User: A phenylalanine on a loop, beside a strand rich in acidic residues, marks this site on an ABC transporter ATPase from Bacteroidota.

The target is MNWNELKSKIYVWDGGWLDIYVHNTTRTDWQKWVQYVNQKFKIEWYNGKTEKDETKINFSVVEEFWDGNHDLTSTAKVFIEDIQVNAHFFDETEIENDIDPREFKAIDDHNKLIDYLKGVSNILNREVIVTPENCPEIILMKIKGESVEINIDSEPKKWPLRIKK

The starting minibinder is GRAAALRLAQAAKYVMRRLLRDPGDPDLIDLIEALVENVSETFVAMGEGPAKAKLDAIFAKPPDAKDPRQLASQLVQLFNVFKEVLQ

A model of the two together, with the target as the first chain:
């Protein structure tokens, strides 16, 4: 698949980002993911407990948030070279990332993302999906181990407003 | 109904993502206010009086664009109300 197809069908800028999900996770899955990204990538993690940026995710702080701490949540930026993958910690039952499609300018950017997604899928032995922002029912890509499925049949059009004004 | 509440819980996560990506987003307050209004109407329609009361308490202090920490706290609390309603 060439870059022009990927740009027009997957990495579409329509005002929304792209979401990445691993569904039905446990804290064991999350711990594996945290160990993986802490080891492999440059990290910028906002520690909502200390209100400071750190270079590694502290999983015990994330667990405190999930245990009912109502303080400011934390986020992580995982840098795959010059591609920023944001990680969110809203819910322990899924691993949720997002990416800005505008950062993807060539096939090499796509290949870097695919390598990350394969790494995640292999470490967790789980399927990883990419969807339009807040549209989990539309699967643009599906990664399981070394298998990559790309759906170019979805219609990249304006999604309904997520919140009516 | 329950389907509307599920959609609004997803919308709450979307607004939180917007806040975390860009605290200075000029549309953010409007999104939060629209979210709260739709959630209020939905909780009333579902007969979720206790959830409605919690919603009112969370947003008794109006969303303030100059205080992203307050905004994040309010959205986290709202998401936790959804977990209770939708469990």
């Amino acid at each position: 698949m060439n870059w022009n197809e990927l740009k027009s069908k997957i990495y579409v800028w329509d005002g929304g980002w792209l979401d990445i999900y691993v569904h039905n996770t446990t804290r064991t899955d999350w711990q594996k993911w945290v160990q993986y990204v802490n080891q492999k990538f440059k990290i910028e993690w906002y520690n909502g407990k200390t209100e400071k940026d750190e270079t590694k995710i502290n999983f015990s702080v994330v667990e405190e948030f999930w245990d009912g701490n109502h303080d400011l949540t934390s986020t992580a930026k995982v840098f795959i070279e010059d591609i920023q993958v944001n990680a969110h910690f809203f819910d322990e039952t899924e691993i949720e990332n997002d990416i800005d499609p505008r950062e993807f300018k060539a096939i090499d950017d796509h290949n870097k993302l695919i390598d990350y997604l394969k790494g995640v899928s292999n470490i967790l032995n789980r399927e990883v999906i990419v969807t339009p922002e807040n549209c989990p029912e539309i699967i643009l890509m599906k990664i399981k181990g070394e298998s990559v499925e790309i759906n170019i049949d979805s219609e990249p059009k304006k999604w309904p407003l997520r919140i009516k004004k | 109904g329950r389907a509307a509440a599920l959609r609004l819980a997803q919308a709450a996560k979307y607004v939180m993502r917007r806040l975390l990506r860009d605290p200075g987003d000029p549309d953010l307050i409007d999104l939060i206010e629209a979210l709260v209004e739709n959630v209020s109407e939905t909780f009333v329609a579902m007969g979720e009086g206790p959830a409605k009361a919690k919603l009112d308490a969370i947003f008794a202090k109006p969303p303030d664009a100059k205080d992203p920490r307050q905004l994040a706290s309010q959205l986290v609390q709202l998401f936790n109300v959804f977990k209770e309603v939708l469990q």

What are the outcomes based on?

Advisor: Every structure and binding outcome here is computed by a prediction model, and none is measured.

User: Binder Ala11, in helix 1, rests against target Ile163. What does A11N do?

Advisor: The modelled interface improves greatly, making this candidate the running best. Asn11 keeps that contact and hydrogen-bonds to target Asn134, as binder Gln10 now does too. The short amide probably helps anchor the helix to that loop.

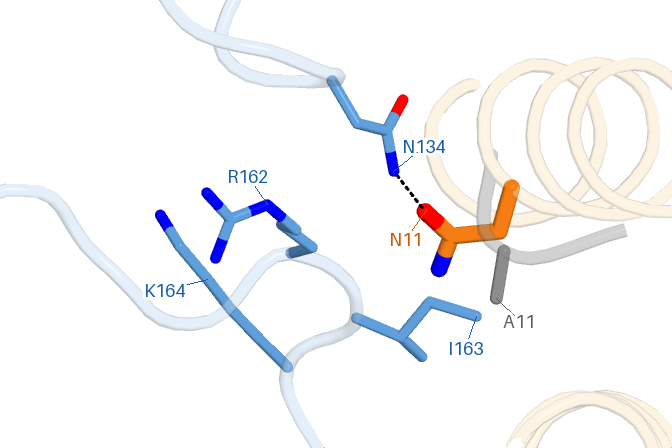
A11N, with the old side chain gray, the new one orange, and target Asn134, Arg162, Ile163 and Lys164 blue. Here and below, any dashes link polar atoms that lie close in one sampled model; the text goes by what most predictions agree on, which may be fewer bonds.

User: Binder Tyr14 hydrogen-bonds to target Glu133 and lies against Asn134, Arg162 and Ile163. What about Y14T?

Advisor: It is predicted to be very damaging. Thr14 bonds to target Asn134 and touches Ile163, but seems too small to span Glu133 and Arg162.

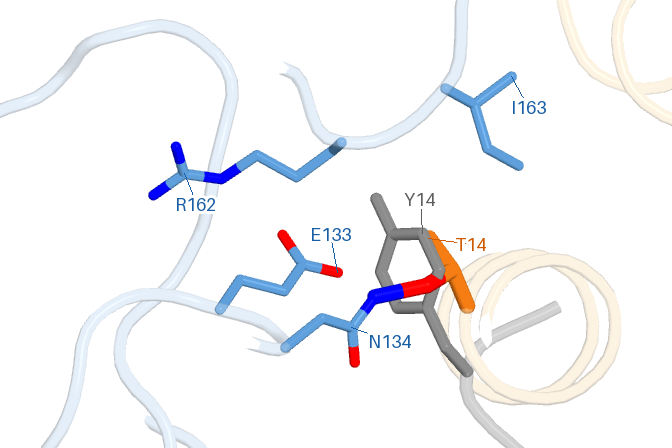
Y14T beside target Glu133, Asn134, Arg162 and Ile163.

User: And Y14I, among the same neighbours?

Advisor: The modelled interface deteriorates. Ile14 touches all four target residues, without the hydrogen bond. A branched chain may fit between these loops less well than a flat ring.

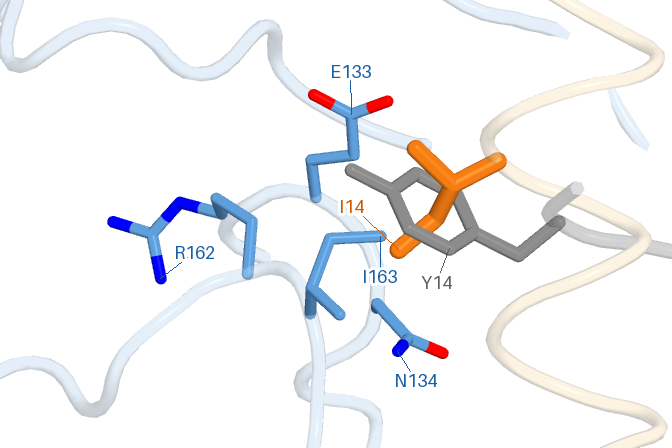
Y14I with target Glu133, Asn134, Arg162 and Ile163.

User: In helix 4, binder Phe79 meets target Phe90 and Asp91. How does F79H fare?

Advisor: It is predicted to be tolerated, with no clear gain, so Phe79 stays. His79 touches only target Asp91, suggesting that this position's contact with Phe90 is dispensable.

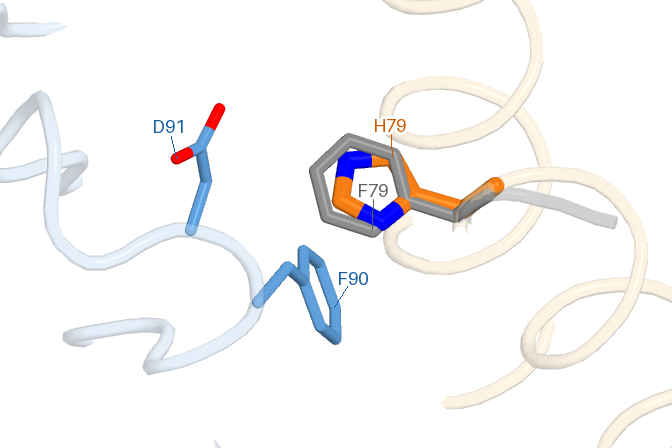
F79H near target Phe90 and Asp91.

User: Binder Lys13 lies along target Phe90 and forms salt bridges with Asp91 and Glu94. What follows from K13Y?

Advisor: The modelled interface deteriorates sharply. The binder can no longer be placed reliably, so new contacts are unknown. Losing the positive charge and adding a rigid ring beside two acids may both contribute.

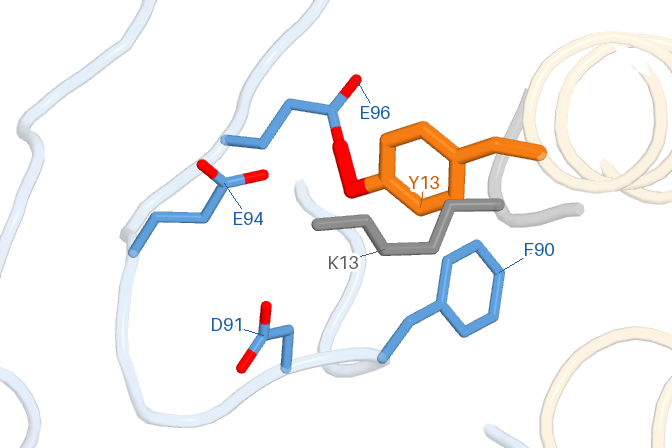
K13Y with target Phe90, Asp91, Glu94 and Glu96.

User: Binder Gln10 hydrogen-bonds to the side chain and backbone of target Asn134 and touches Pro136. What about Q10T?

Advisor: The prediction is essentially unchanged, and Gln10 stays. Thr10 only grazes target Asn134 and Lys164, but binder Asn11 shifts its hydrogen bond to the Lys164 backbone, perhaps compensating.

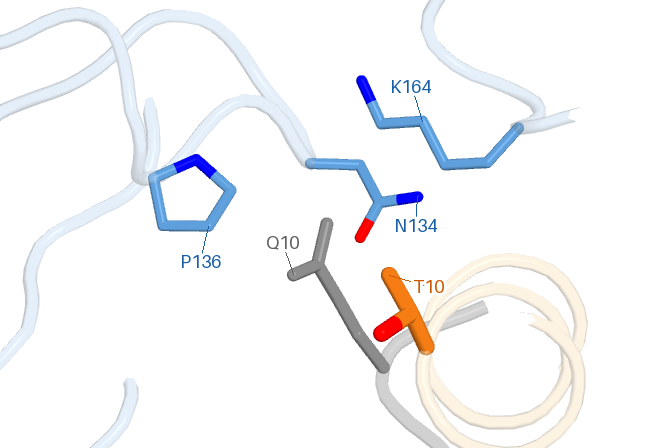
Q10T near target Asn134, Pro136 and Lys164.

User: And Q10K, replacing the same glutamine?

Advisor: That is predicted to be damaging. Lys10 makes the same contacts as glutamine, so they do not explain the result.

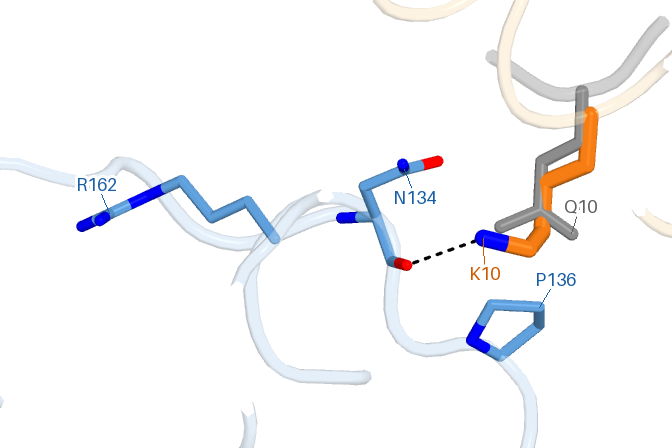
Q10K beside target Asn134, Pro136 and Arg162.

User: Binder Lys83, in helix 4, just brushes target Trp66. What does K83A do?

Advisor: The modelled interface deteriorates. Ala83 has no lasting target contact, and binder Leu31 loses touch with target Ile163. Why so marginal a lysine matters is unclear.

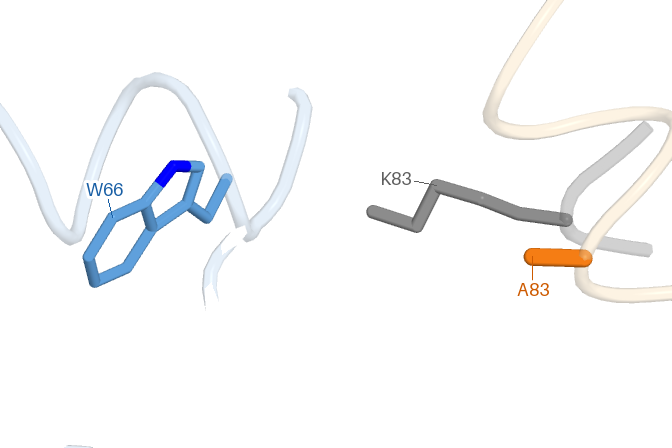
K83A with target Trp66.

User: Back at binder Tyr14, between target Glu133 and Arg162, how does Y14Q fare?

Advisor: The change is predicted to be severely damaging. Gln14 keeps the bond to target Glu133 and touches Asn134, but loses Arg162 and Ile163. Hydrogen bonding apparently cannot replace broad packing.

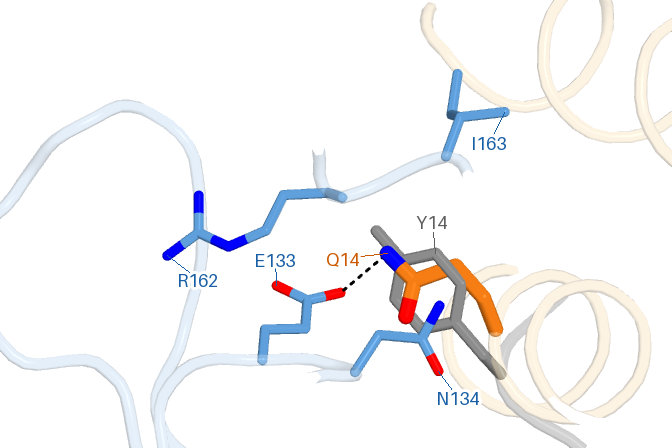
Y14Q among target Glu133, Asn134, Arg162 and Ile163.

User: Binder Arg21 leans on target Trp17 and pairs with Asp98 and Glu133. What about R21L?

Advisor: Here the modelled interface deteriorates. Leu21 touches target Trp17, Asn86 and His88, but that packing probably cannot repay two lost salt bridges.

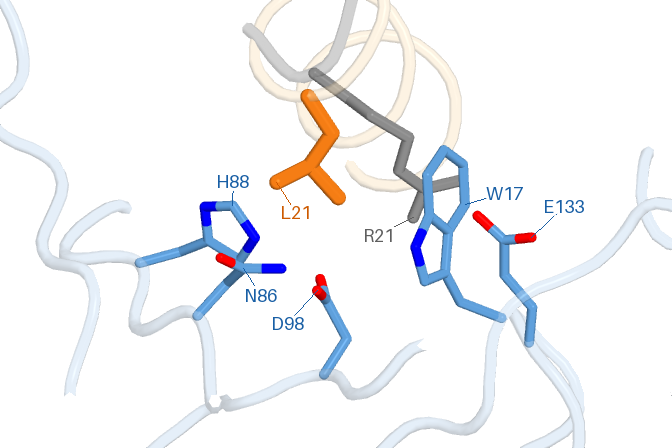
R21L with target Trp17, Asn86, His88, Asp98 and Glu133.

User: Binder Arg18 makes only glancing contact with target Glu133. What happens with R18M?

Advisor: It is predicted to be advantageous and joins A11N in the running best. Met18 has no persistent target contact, and binder Leu20 loses target Thr75, so the contacts leave the gain unexplained.

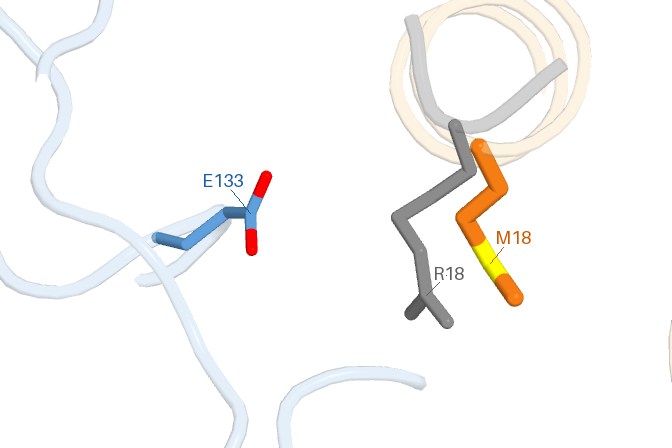
R18M near target Glu133.

User: Binder Asn11 now hydrogen-bonds to target Asn134 and the backbone of Lys164. What does N11M do?

Advisor: The modelled interface deteriorates greatly. Met11 merely skims target Lys164, and binder Gln10 also loses a bond to target Asn134. This spot seems to suit a compact polar group better than a long nonpolar one.

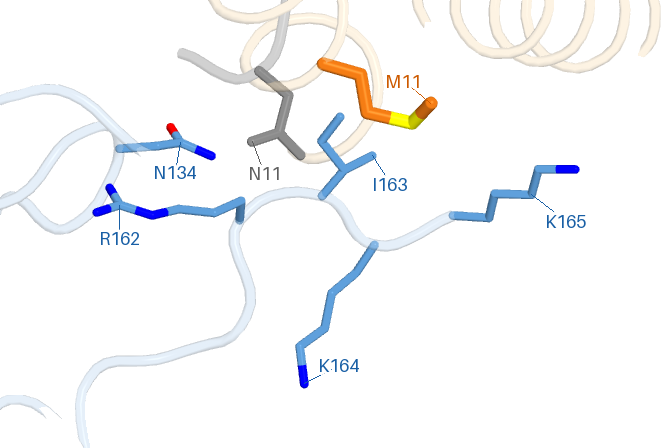
N11M beside target Asn134, Arg162, Ile163, Lys164 and Lys165.

User: Binder Ala72, in helix 4, has no regular partner on the target. What about A72N?

Advisor: The modelled interface improves, and the change is carried forward. Asn72 rests against target Leu72 and hydrogen-bonds to the backbone of Thr73, probably bridging a gap that alanine leaves open. Binder Met16 and Leu20 also gain contact with that threonine.

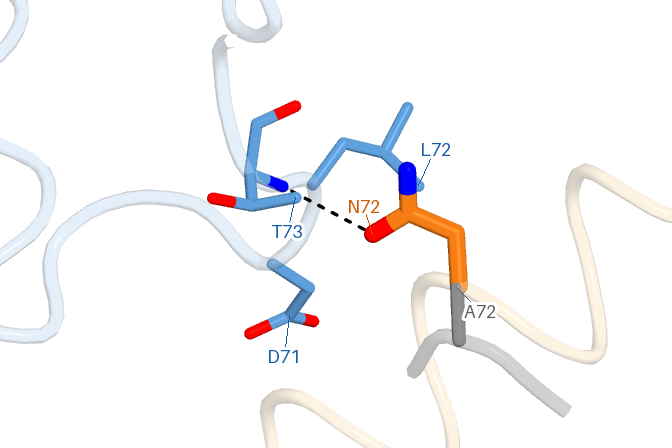
A72N with target Asp71, Leu72 and Thr73.

User: Neither Met18 nor Phe82 of the binder consistently touches the target. How does M18R/F82V fare?

Advisor: The pair is predicted to be advantageous, and this candidate, with Arg18 restored, becomes the running best. Neither new residue holds a target contact, though binder Arg7 and Arg17 gain salt bridges to target Glu137 and Asp98, respectively. The effect may be indirect, and neither change can be credited alone.

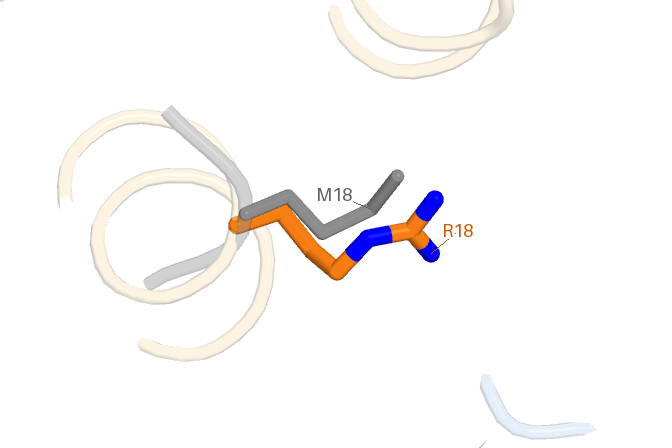
M18R, with no target residue close enough to draw.

User: Binder Tyr14 now sits against target Glu133, Asn134 and Arg162. What does Y14F do?

Advisor: It is predicted to be tolerated, about level with the running best, which keeps Tyr14. Phe14 holds those contacts and adds target Ile163, suggesting that the ring matters more than the hydroxyl.

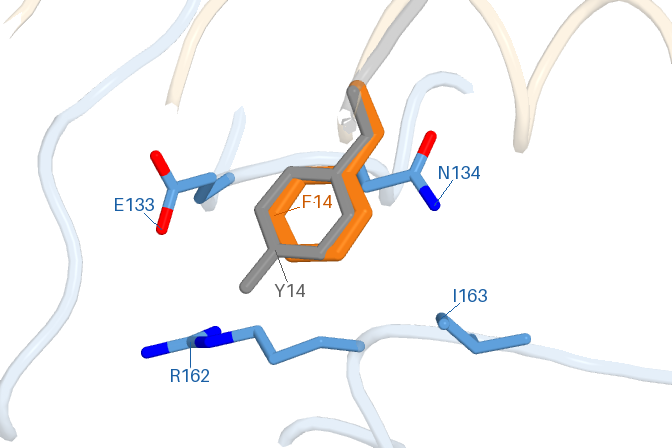
Y14F beside target Glu133, Asn134, Arg162 and Ile163.

User: Binder Arg17 forms salt bridges with target Asp19, Glu96 and Asp98 and lies against His88 and Phe90. What about R17Y?

Advisor: The modelled interface deteriorates, so Arg17 stays. Tyr17 still touches target His88, Phe90 and Glu96, but all three salt bridges vanish. A neutral ring likely leaves this acidic cluster without a countercharge.

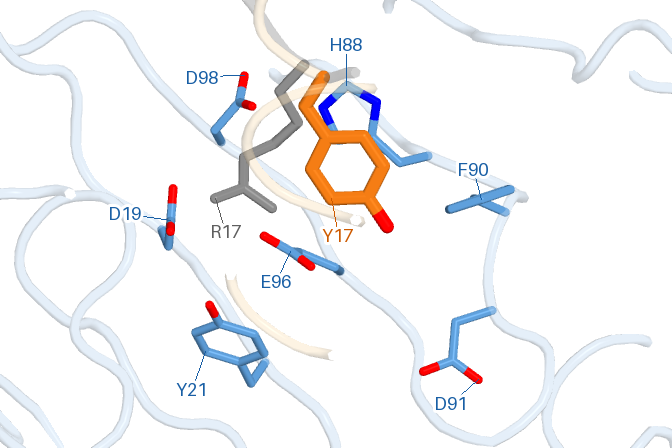
R17Y with target residues including Asp19, His88, Phe90, Glu96 and Asp98.

User: Which candidate is best overall?

Advisor: The one carrying A11N/A72N/F82V, whose modelled interface is confidently predicted and far better than the starting one.

Its sequence is GRAAALRLAQNAKYVMRRLLRDPGDPDLIDLIEALVENVSETFVAMGEGPAKAKLDAIFAKPPDAKDPRQLNSQLVQLFNVVKEVLQ

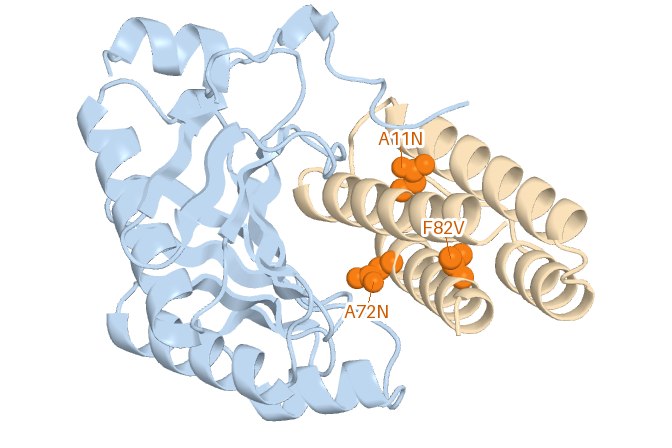
The whole final complex, with the target pale blue, the binder pale orange and side chains that differ from the start as orange spheres.

User: What does this target want from a binder?

Advisor: The predictions favor positive side chains along helix 1, with Lys13 facing target Glu94, Arg17 facing Asp19, Glu96 and Asp98, and Arg21 facing Asp98 and Glu133. They also favor an aromatic ring at binder position 14 and short amides at 11 and 72, where hydrogen bonds reach target Asn134 and the Thr73 backbone. Binder Met16, Leu20 and Phe79 surround target Phe90, while binder Val76 meets target Phe65, though of these binder positions only 79 is varied.

There is predicted room for threonine at binder position 10 and histidine at 79. The predictions argue against trading the charges at 13, 17 and 21 for bulky neutral groups, removing the ring at 14, or placing methionine at 11, lysine at 10 or alanine at 83.